# Fitting a minibinder around an arginine on tRNA-(Guanine-N1)-methyltransferase

An arginine sits on a strand at this binding site, offering a positive charge and a long side chain to pack against. Nearby are an isoleucine, a histidine and several exposed backbone groups. The target is listed as tRNA-(Guanine-N1)-methyltransferase, though the sequence may be just one domain. All structures and binding outcomes here are computed predictions, not measurements.

Target sequence: MWLDIGEINDIPRRGARCVNTPRGKIGVFRTQDDRIFAIEDHCPHKGGPLTQGIVHGASVTCPLHNWVISLETGKATGADEGSVPTIPVRVTEGRIEIALGEALVAAE

Starting 89-residue minibinder: DLEKKFKNKKEAKKFRQMFKKLIDQLKDDFDEFPEYFPDTEERLRELLKKGDLLALYKELKETAERIKKLIPEDEHGNIDRFLRQLENQ

Structure prediction before any mutation:
């Protein structure tokens, strides 16, 4: 199931929005070069709010312990271990949609 | 006192690791505004290599404040979080 969460321009460059869904809190991130990524909004280390972190390149640095998480894969980078689930995202005519998993399985 | 923390061997190692990550976080801005920061990344990394943490702190803060003046107000969130991280040590 694809959920429409709004327009790309609702998110500042290098910013994020936290979206509450039945799956939980999902962070939707916009990079400097206007790529959109969605990952669960909790750092793999102690659950810090990634949407309040610092976006750089295709990564975000968690504000609690400075873990760097790839927005592309959800994995911690460098020597850190851990990951957060990524959420499929599509942008159509400026609208952002995210896939909540169960709808995608049913559509197959 | 930051100057005393920078002289403490254990704290200095912690700050070097943090400042290295902070330099990496400004790379998008250096790429976006190359005419305003032509040698700034090189200078920051040289200060890091030399271990001059006080100079590096001051240069990072000044650089971030200059970046903030170049970007639209609705994009200030990221750089404001950068500045708070830098100052809350």
């Amino acid at each position: 199931m694809w959920l429409d969460i709004g327009e790309i321009n609702d998110i500042p460059r290098r910013g994020a929005r936290c979206v509450n869904t039945p799956r939980g809190k999902i962070g939707v991130f916009r990079t400097q070069d206007d790529r959109i990524f969605a990952i669960e909004d909790h750092c793999p280390h102690k659950g810090g709010p990634l949407t309040q972190g610092i976006v750089h390149g295709a990564s975000v640095t968690c504000p609690l312990h400075n873990w760097v998480i790839s927005l592309e894969t959800g994995k911690a980078t460098g020597a850190d271990e851990g990951s957060v689930p990524t959420i499929p995202v599509r942008v159509t005519e400026g609208r952002i949609e995210i896939a909540l998993g169960e709808a995608l399985v049913a559509a197959e | 006192d930051l100057e005393k923390k920078f002289k403490n061997k254990k704290e200095a190692k912690k700050f070097r690791q943090m400042f290295k990550k902070l330099i990496d976080q400004l790379k998008d801005d250096f790429d976006e505004f190359p005419e305003y920061f032509p040698d700034t990344e090189e200078r920051l990394r040289e200060l890091l290599k030399k271990g001059d943490l006080l100079a590096l702190y001051k240069e990072l803060k000044e650089t971030a404040e200059r970046i903030k003046k170049l970007i639209p107000e609705d994009e200030h969130g990221n750089i404001d979080r950068f500045l708070r991280q830098l100052e809350n040590q």

That arginine is the target's Arg14, and the binder's Asp28 and Asp29 both form salt bridges with it. The binder meets the site through helix 2 (Lys21, Gln25 and those aspartates) and helix 5 (Glu75, Asn78, Arg81, Gln85). Each round makes one or more swaps in the working design, the best so far.

## Round 1: D24E/E32Y/R81V

D24E/E32Y/R81V: probably a far worse binder. The binder's Asp24 and Glu32 only graze the target, whereas its Arg81 hydrogen-bonds to the backbone of target Gln52 and Gly53. Valine cannot make those bonds, but the variant has no reliable pose and the blame cannot be divided.

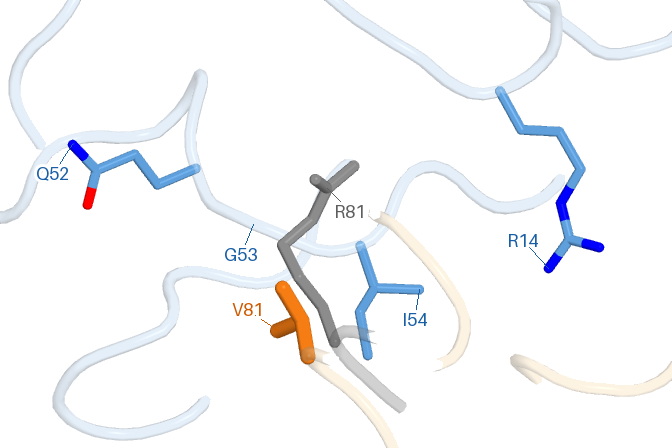
R81V near target Arg14, Gln52, Gly53 and Ile54, with the old side chain gray, the new one orange and target residues blue. Here and below, any dashes link polar atoms that lie close in one sampled model; the text follows the consensus of the predictions, so the two can differ.

## Round 2: R81Q/Q85S

With R81Q/Q85S, predicted binding goes down sharply. Both binder side chains get shorter, so they may no longer reach their partners: the target's Gln52 and Gly53 backbone for Arg81, and its Asn66 for Gln85. No convincing complex emerges to test that idea.

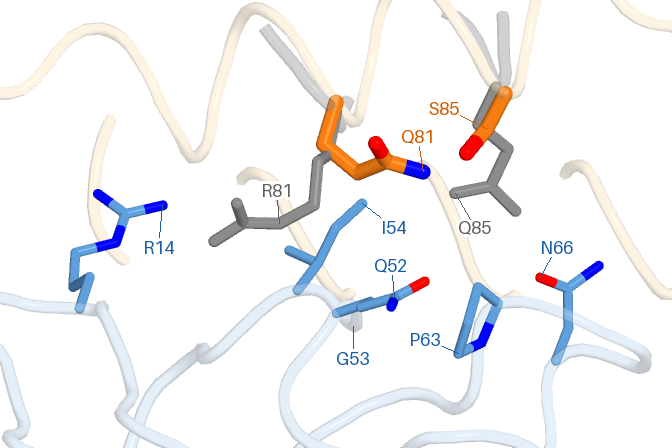
R81Q/Q85S with target Arg14, Gln52, Gly53, Ile54, Pro63 and Asn66.

## Round 3: E32Y

Applied to the working design, E32Y is predicted to strongly disfavor binding. The binder's Glu32 merely brushes the target's Gln32, yet this swap alone leaves the placement uncertain. The contacts don't explain it, though it could account for round 1 without the other swaps.

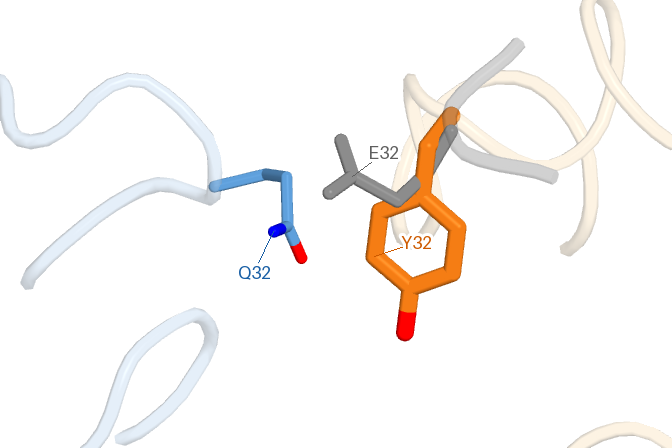
E32Y beside target Gln32, with the variant laid onto the earlier design's pose.

## Round 4: D24P/D74P/F82L

When D24P/D74P/F82L is introduced, modeled binding is greatly weakened, with no dependable pose. The original binder residues only skim target His56, Pro12 and Ile54, respectively. Proline restricts the backbone and can disturb a helix, but no swap is isolated here.

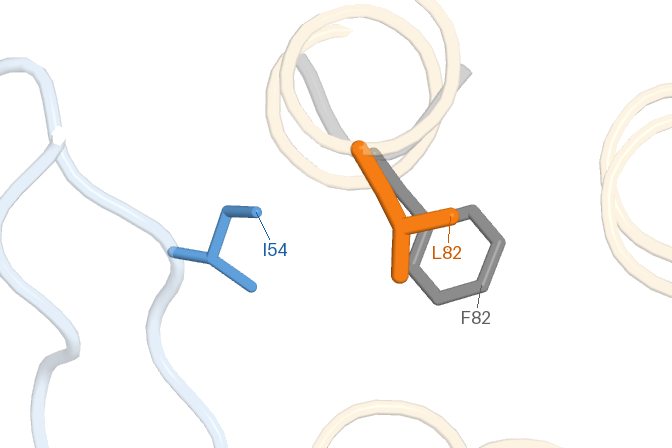
F82L beside target Ile54.

## Round 5: D29N/E32Q

D29N/E32Q: likely a much weaker binder. Turning these binder acids into amides keeps their size but removes their charge, and with it Asp29's salt bridge to target Arg14. The model cannot settle on a complex, perhaps because this design depends on negative charge near the arginine.

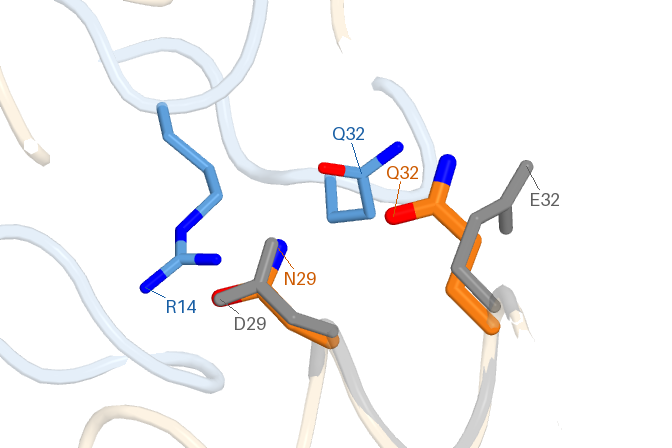
D29N/E32Q near target Arg14 and Gln32, with the variant laid onto the earlier design's pose.

## Round 6: E32H

With E32H, expected binding falls steeply. Histidine, like tyrosine, replaces the binder's acid with a ring and yields no trustworthy pose. Faint contact with target Gln32 hardly accounts for this, so the glutamate's charge may matter at longer range.

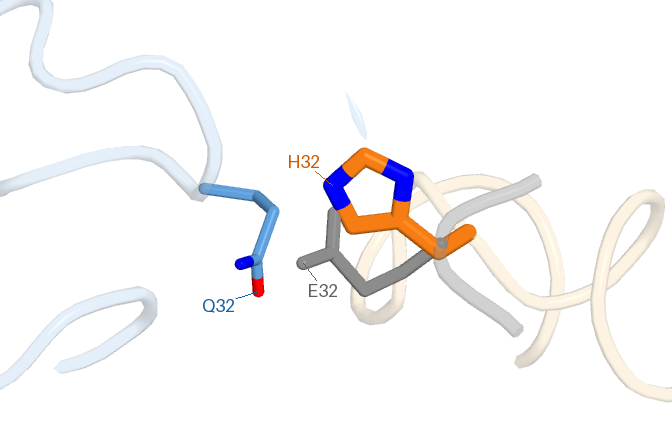
E32H beside target Gln32, with the variant laid onto the earlier design's pose.

## Round 7: N78G/R81Q

In the working design, N78G/R81Q heavily disfavors predicted binding. The binder's Asn78 lies against target Arg14 and Ile54 and hydrogen-bonds to the Val55 backbone. Glycine removes that side chain and may loosen the helix, while Arg81 is shortened too. The resulting arrangement is too uncertain to read.

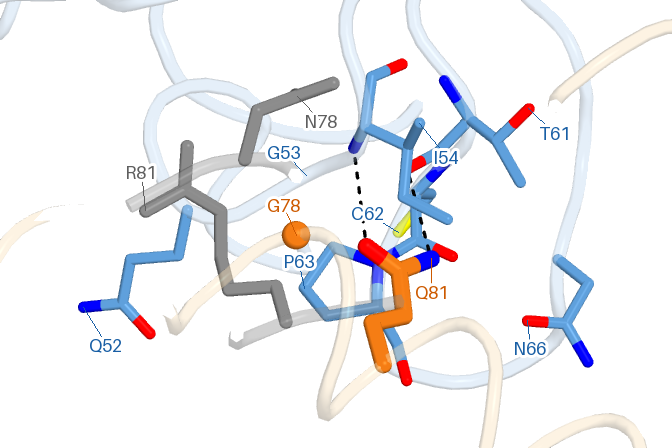
N78G/R81Q with target Gln52, Gly53, Ile54, Thr61, Pro63 and Asn66.

## Round 8: K21R/E32K/R81L

When K21R/E32K/R81L goes in, binding is predicted to be severely weakened. The binder's Lys21, which hydrogen-bonds to the backbone of target Asn66, stays positive as arginine. Position 32 reverses its charge, and position 81 loses its polar tip. Without a credible pose, their effects cannot be separated.

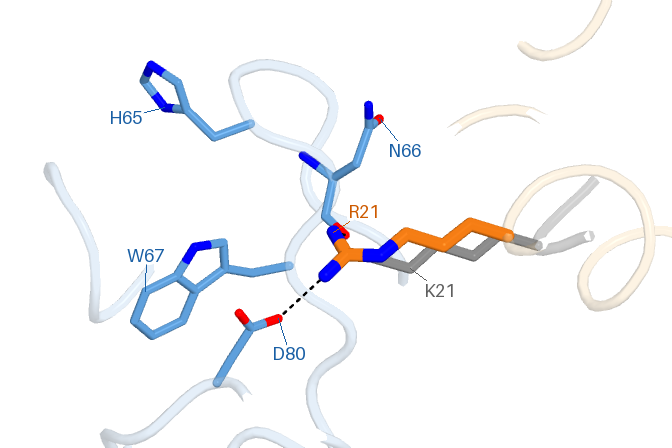
K21R with target His65, Asn66, Trp67 and Asp80.

## Round 9: D28N/R81E

D28N/R81E: probably a far poorer binder. The binder's Asp28 pairs with target Arg14, touches Gln32 and hydrogen-bonds to the Gly57 backbone. Asparagine gives up the charge for that pairing, and glutamate at 81 cannot donate hydrogen bonds as arginine does. Either could explain why no clear docking is found.

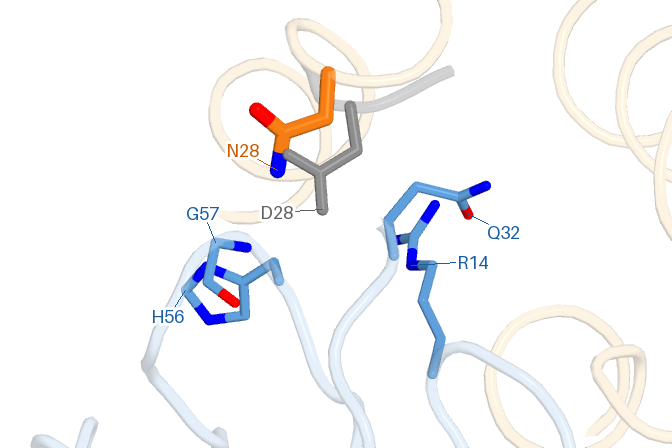
D28N near target Arg14, Gln32, His56 and Gly57, with the variant laid onto the earlier design's pose.

## Round 10: N78F

With N78F, predicted binding goes up. The binder's Asn78 touched target Arg14 and Ile54 and bonded to the Val55 backbone; Phe78 keeps only the Arg14 contact. Elsewhere, binder Asp28 gains packing against His56 and Phe82 against Ile54, while Gln25 loses its hydrogen bond to target Thr61.

An aromatic ring is a good partner for arginine, and the added packing plausibly outweighs the lost hydrogen bonds. N78F joins the working design.

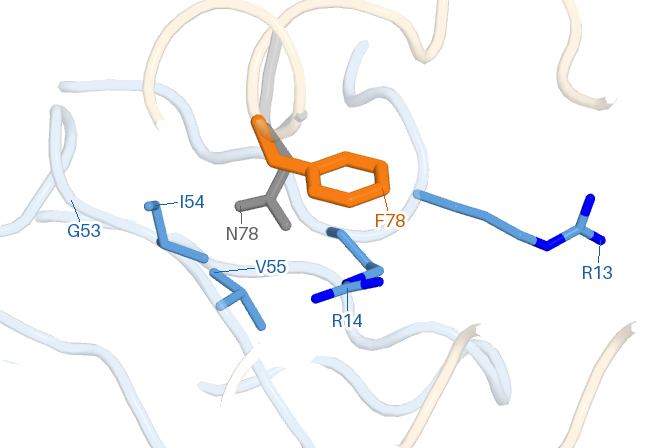
N78F with target Arg13, Arg14, Gly53, Ile54 and Val55.

## Round 11: K21A/Q25S/E32P

Applied to the new working design, K21A/Q25S/E32P is expected to disfavor binding greatly. Alanine cannot reach the target's Asn66 backbone as Lys21 does, and serine offers less than Gln25 to target Ile54 and His56. Proline also removes the binder's acid at 32. No firm pose remains to show which loss matters most.

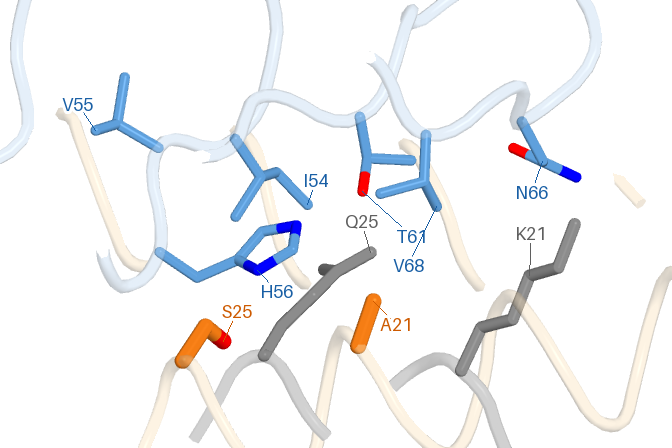
K21A/Q25S with target Ile54, Val55, His56, Thr61, Asn66 and Val68.

## Round 12: D24P/Q25I

When D24P/Q25I is introduced, modeled binding is improved. The binder's Pro24 only grazes target His56, as Asp24 did. Ile25 keeps Gln25's backbone hydrogen bond to target Arg14 and its packing against Ile54 and His56, and adds Thr61. Binder Lys21 now also rests against target Asn66, and Phe78 against Ile54.

A branched hydrophobic side chain seems suited to this patch, although the pair is never tested separately. Both swaps are carried forward, so Pro24 is tolerated here despite round 4.

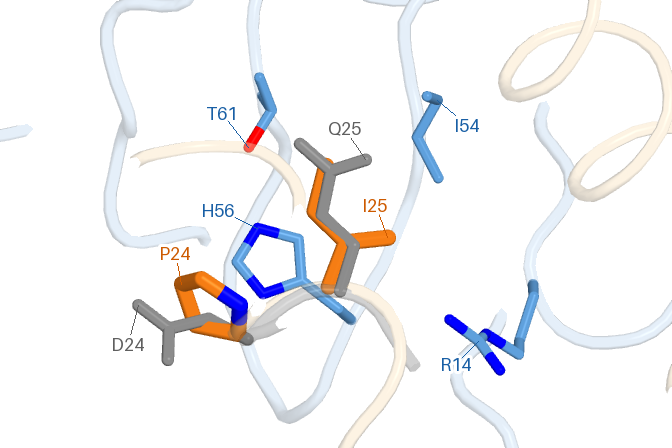
D24P/Q25I with target Arg14, Ile54, His56 and Thr61.

## Round 13: D28N/D29L/F78M

D28N/D29L/F78M: likely a far worse binder, with no reliable placement. All three binder positions touch target Arg14. The swaps remove the aspartates' salt bridges and trade the ring for a flexible chain, which may leave too little to hold the arginine.

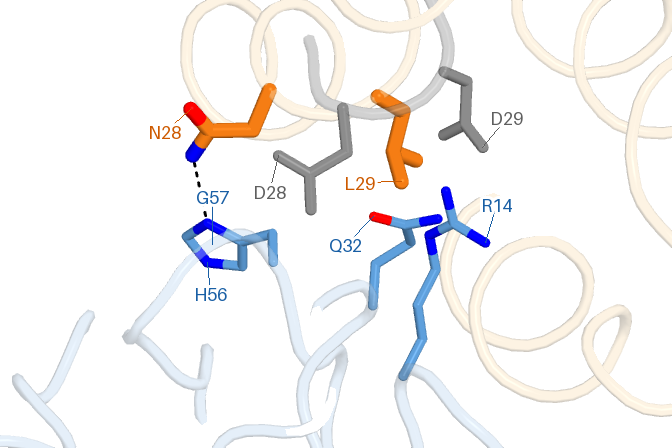
D28N/D29L with target Arg14, Gln32, His56 and Gly57.

## Round 14: F78N

With F78N, predicted binding goes down. Like Phe78, the restored Asn78 touches target Arg14 and Ile54, and it adds packing and a backbone hydrogen bond at Val55. However, binder Ile25 loses its backbone bond to Arg14, and Asp28 loses packing against Arg14 and His56. As in round 10, the ring appears to help seat helix 2, so Phe78 stays.

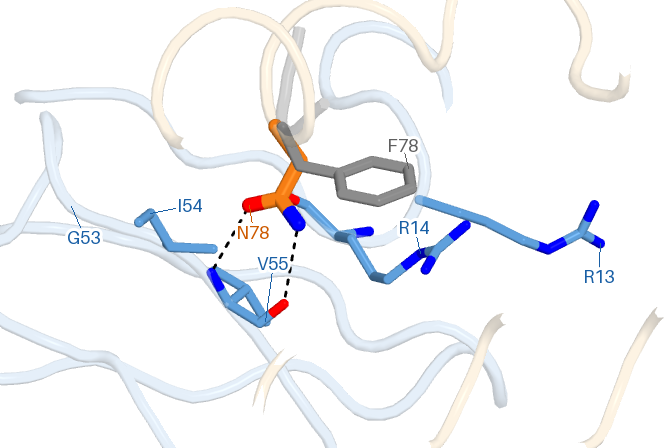
F78N with target Arg13, Arg14, Gly53, Ile54 and Val55.

## Round 15: D29Y/F78N/Q85F

Applied to the working design, D29Y/F78N/Q85F is predicted to favor binding. The binder's Tyr29 packs against target Arg14 in place of Asp29's salt bridge, and binder Glu32 now forms a salt bridge with that arginine. Phe85 lies against target Asn66, which Gln85 by now only brushed, and Asn78 again bonds to the Val55 backbone. The backbone hydrogen bond to Arg14 passes from binder Ile25 to Asp28, which loses its packing there but keeps its salt bridge.

Since F78N alone is predicted to hurt, the gain presumably depends on one or both new rings. Tyr29 may take over as the arginine's aromatic partner. All three swaps enter the working design.

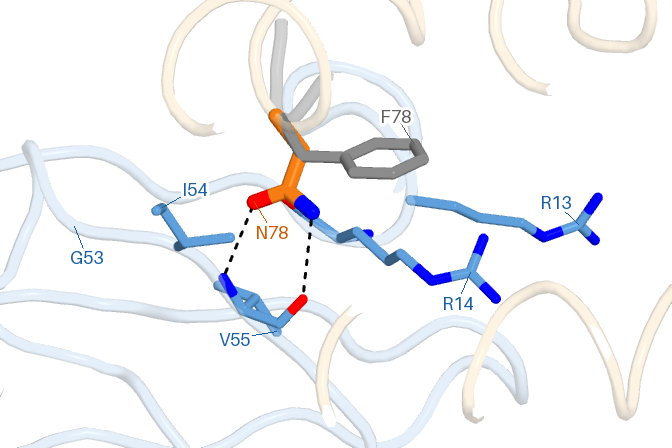
F78N with target Arg13, Arg14, Gly53, Ile54 and Val55.

## Round 16: E73K

When E73K is introduced, computed binding is left essentially unchanged. Neither glutamate nor lysine at this helix 5 position makes lasting contact with the target, which probably explains why reversing the charge matters so little. The working design keeps Glu73.

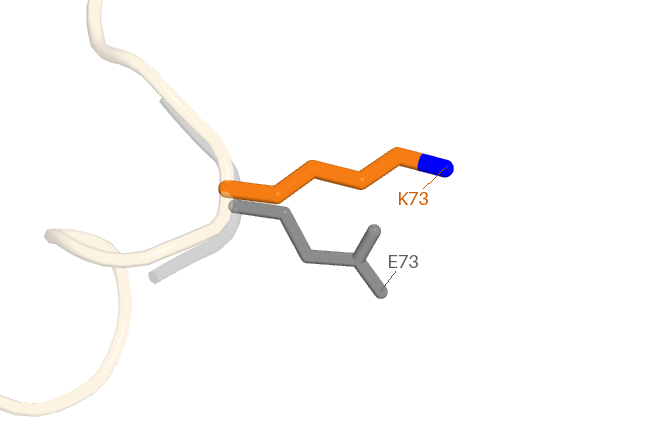
E73K, with no target residue close enough to be drawn.

## Round 17: D28Q/E75Y/N78V

D28Q/E75Y/N78V: probably a much worse binder. Glutamine removes the charge that binder Asp28 presents to target Arg14, and valine cannot make Asn78's hydrogen bond to the Val55 backbone. Tyrosine replaces Glu75, which leans on target Arg13. The complex is too uncertain to single out a cause, and none of these swaps is kept.

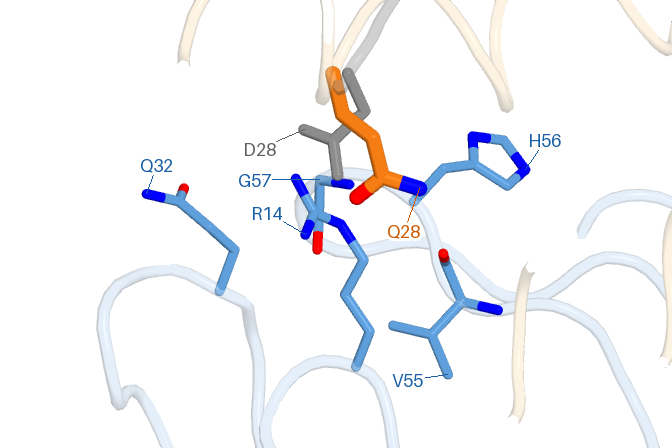
D28Q near target Arg14, Gln32, Val55, His56 and Gly57, with the variant laid onto the earlier design's pose.

## The resulting design

The best design comes from round 15 and differs from the start by D24P/Q25I/D29Y/Q85F. It is predicted to bind far better than the start, with a confidently modeled interface.

Final sequence: DLEKKFKNKKEAKKFRQMFKKLIPILKDYFDEFPEYFPDTEERLRELLKKGDLLALYKELKETAERIKKLIPEDEHGNIDRFLRFLENQ

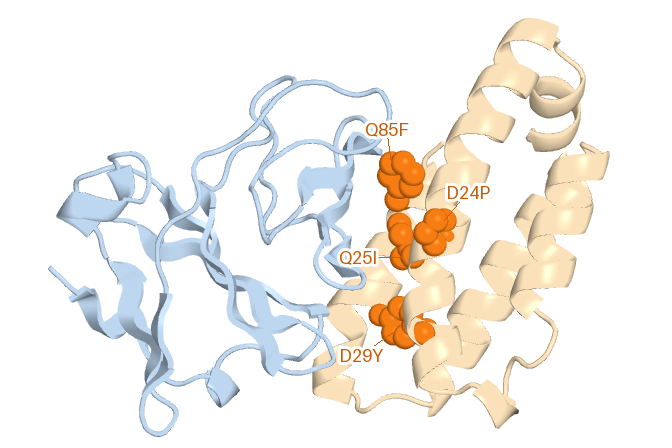
The whole final complex, with the target pale blue, the binder pale orange and side chains that differ from the start as orange spheres.

## What this target wants

The predictions favor surrounding target Arg14 with acids and an aromatic ring. The binder's Asp28 and Glu32 supply the salt bridges, with Asp28 also bonding to the target's Gly57 backbone, and Tyr29 supplies the ring. At binder position 78, phenylalanine is preferred in direct comparisons, but asparagine, bonded to the target's Val55 backbone, serves alongside Tyr29 and Phe85.

Beside the arginine, the models favor hydrophobic packing: binder Ile25 against target Ile54, His56 and Thr61, Phe82 against Ile54, and Phe85 against Asn66. Long polar side chains complete the interface. Binder Lys21 reaches target Asn66 and Asp80, Arg81 bonds to the Gly53 backbone, and Glu75 rests against Arg13.

The predictions argue against replacing the binder's Glu32, where tyrosine or histidine alone is very costly despite a faint starting contact. They also discourage changing Asp28 or Arg81, although those positions are only ever altered together with others.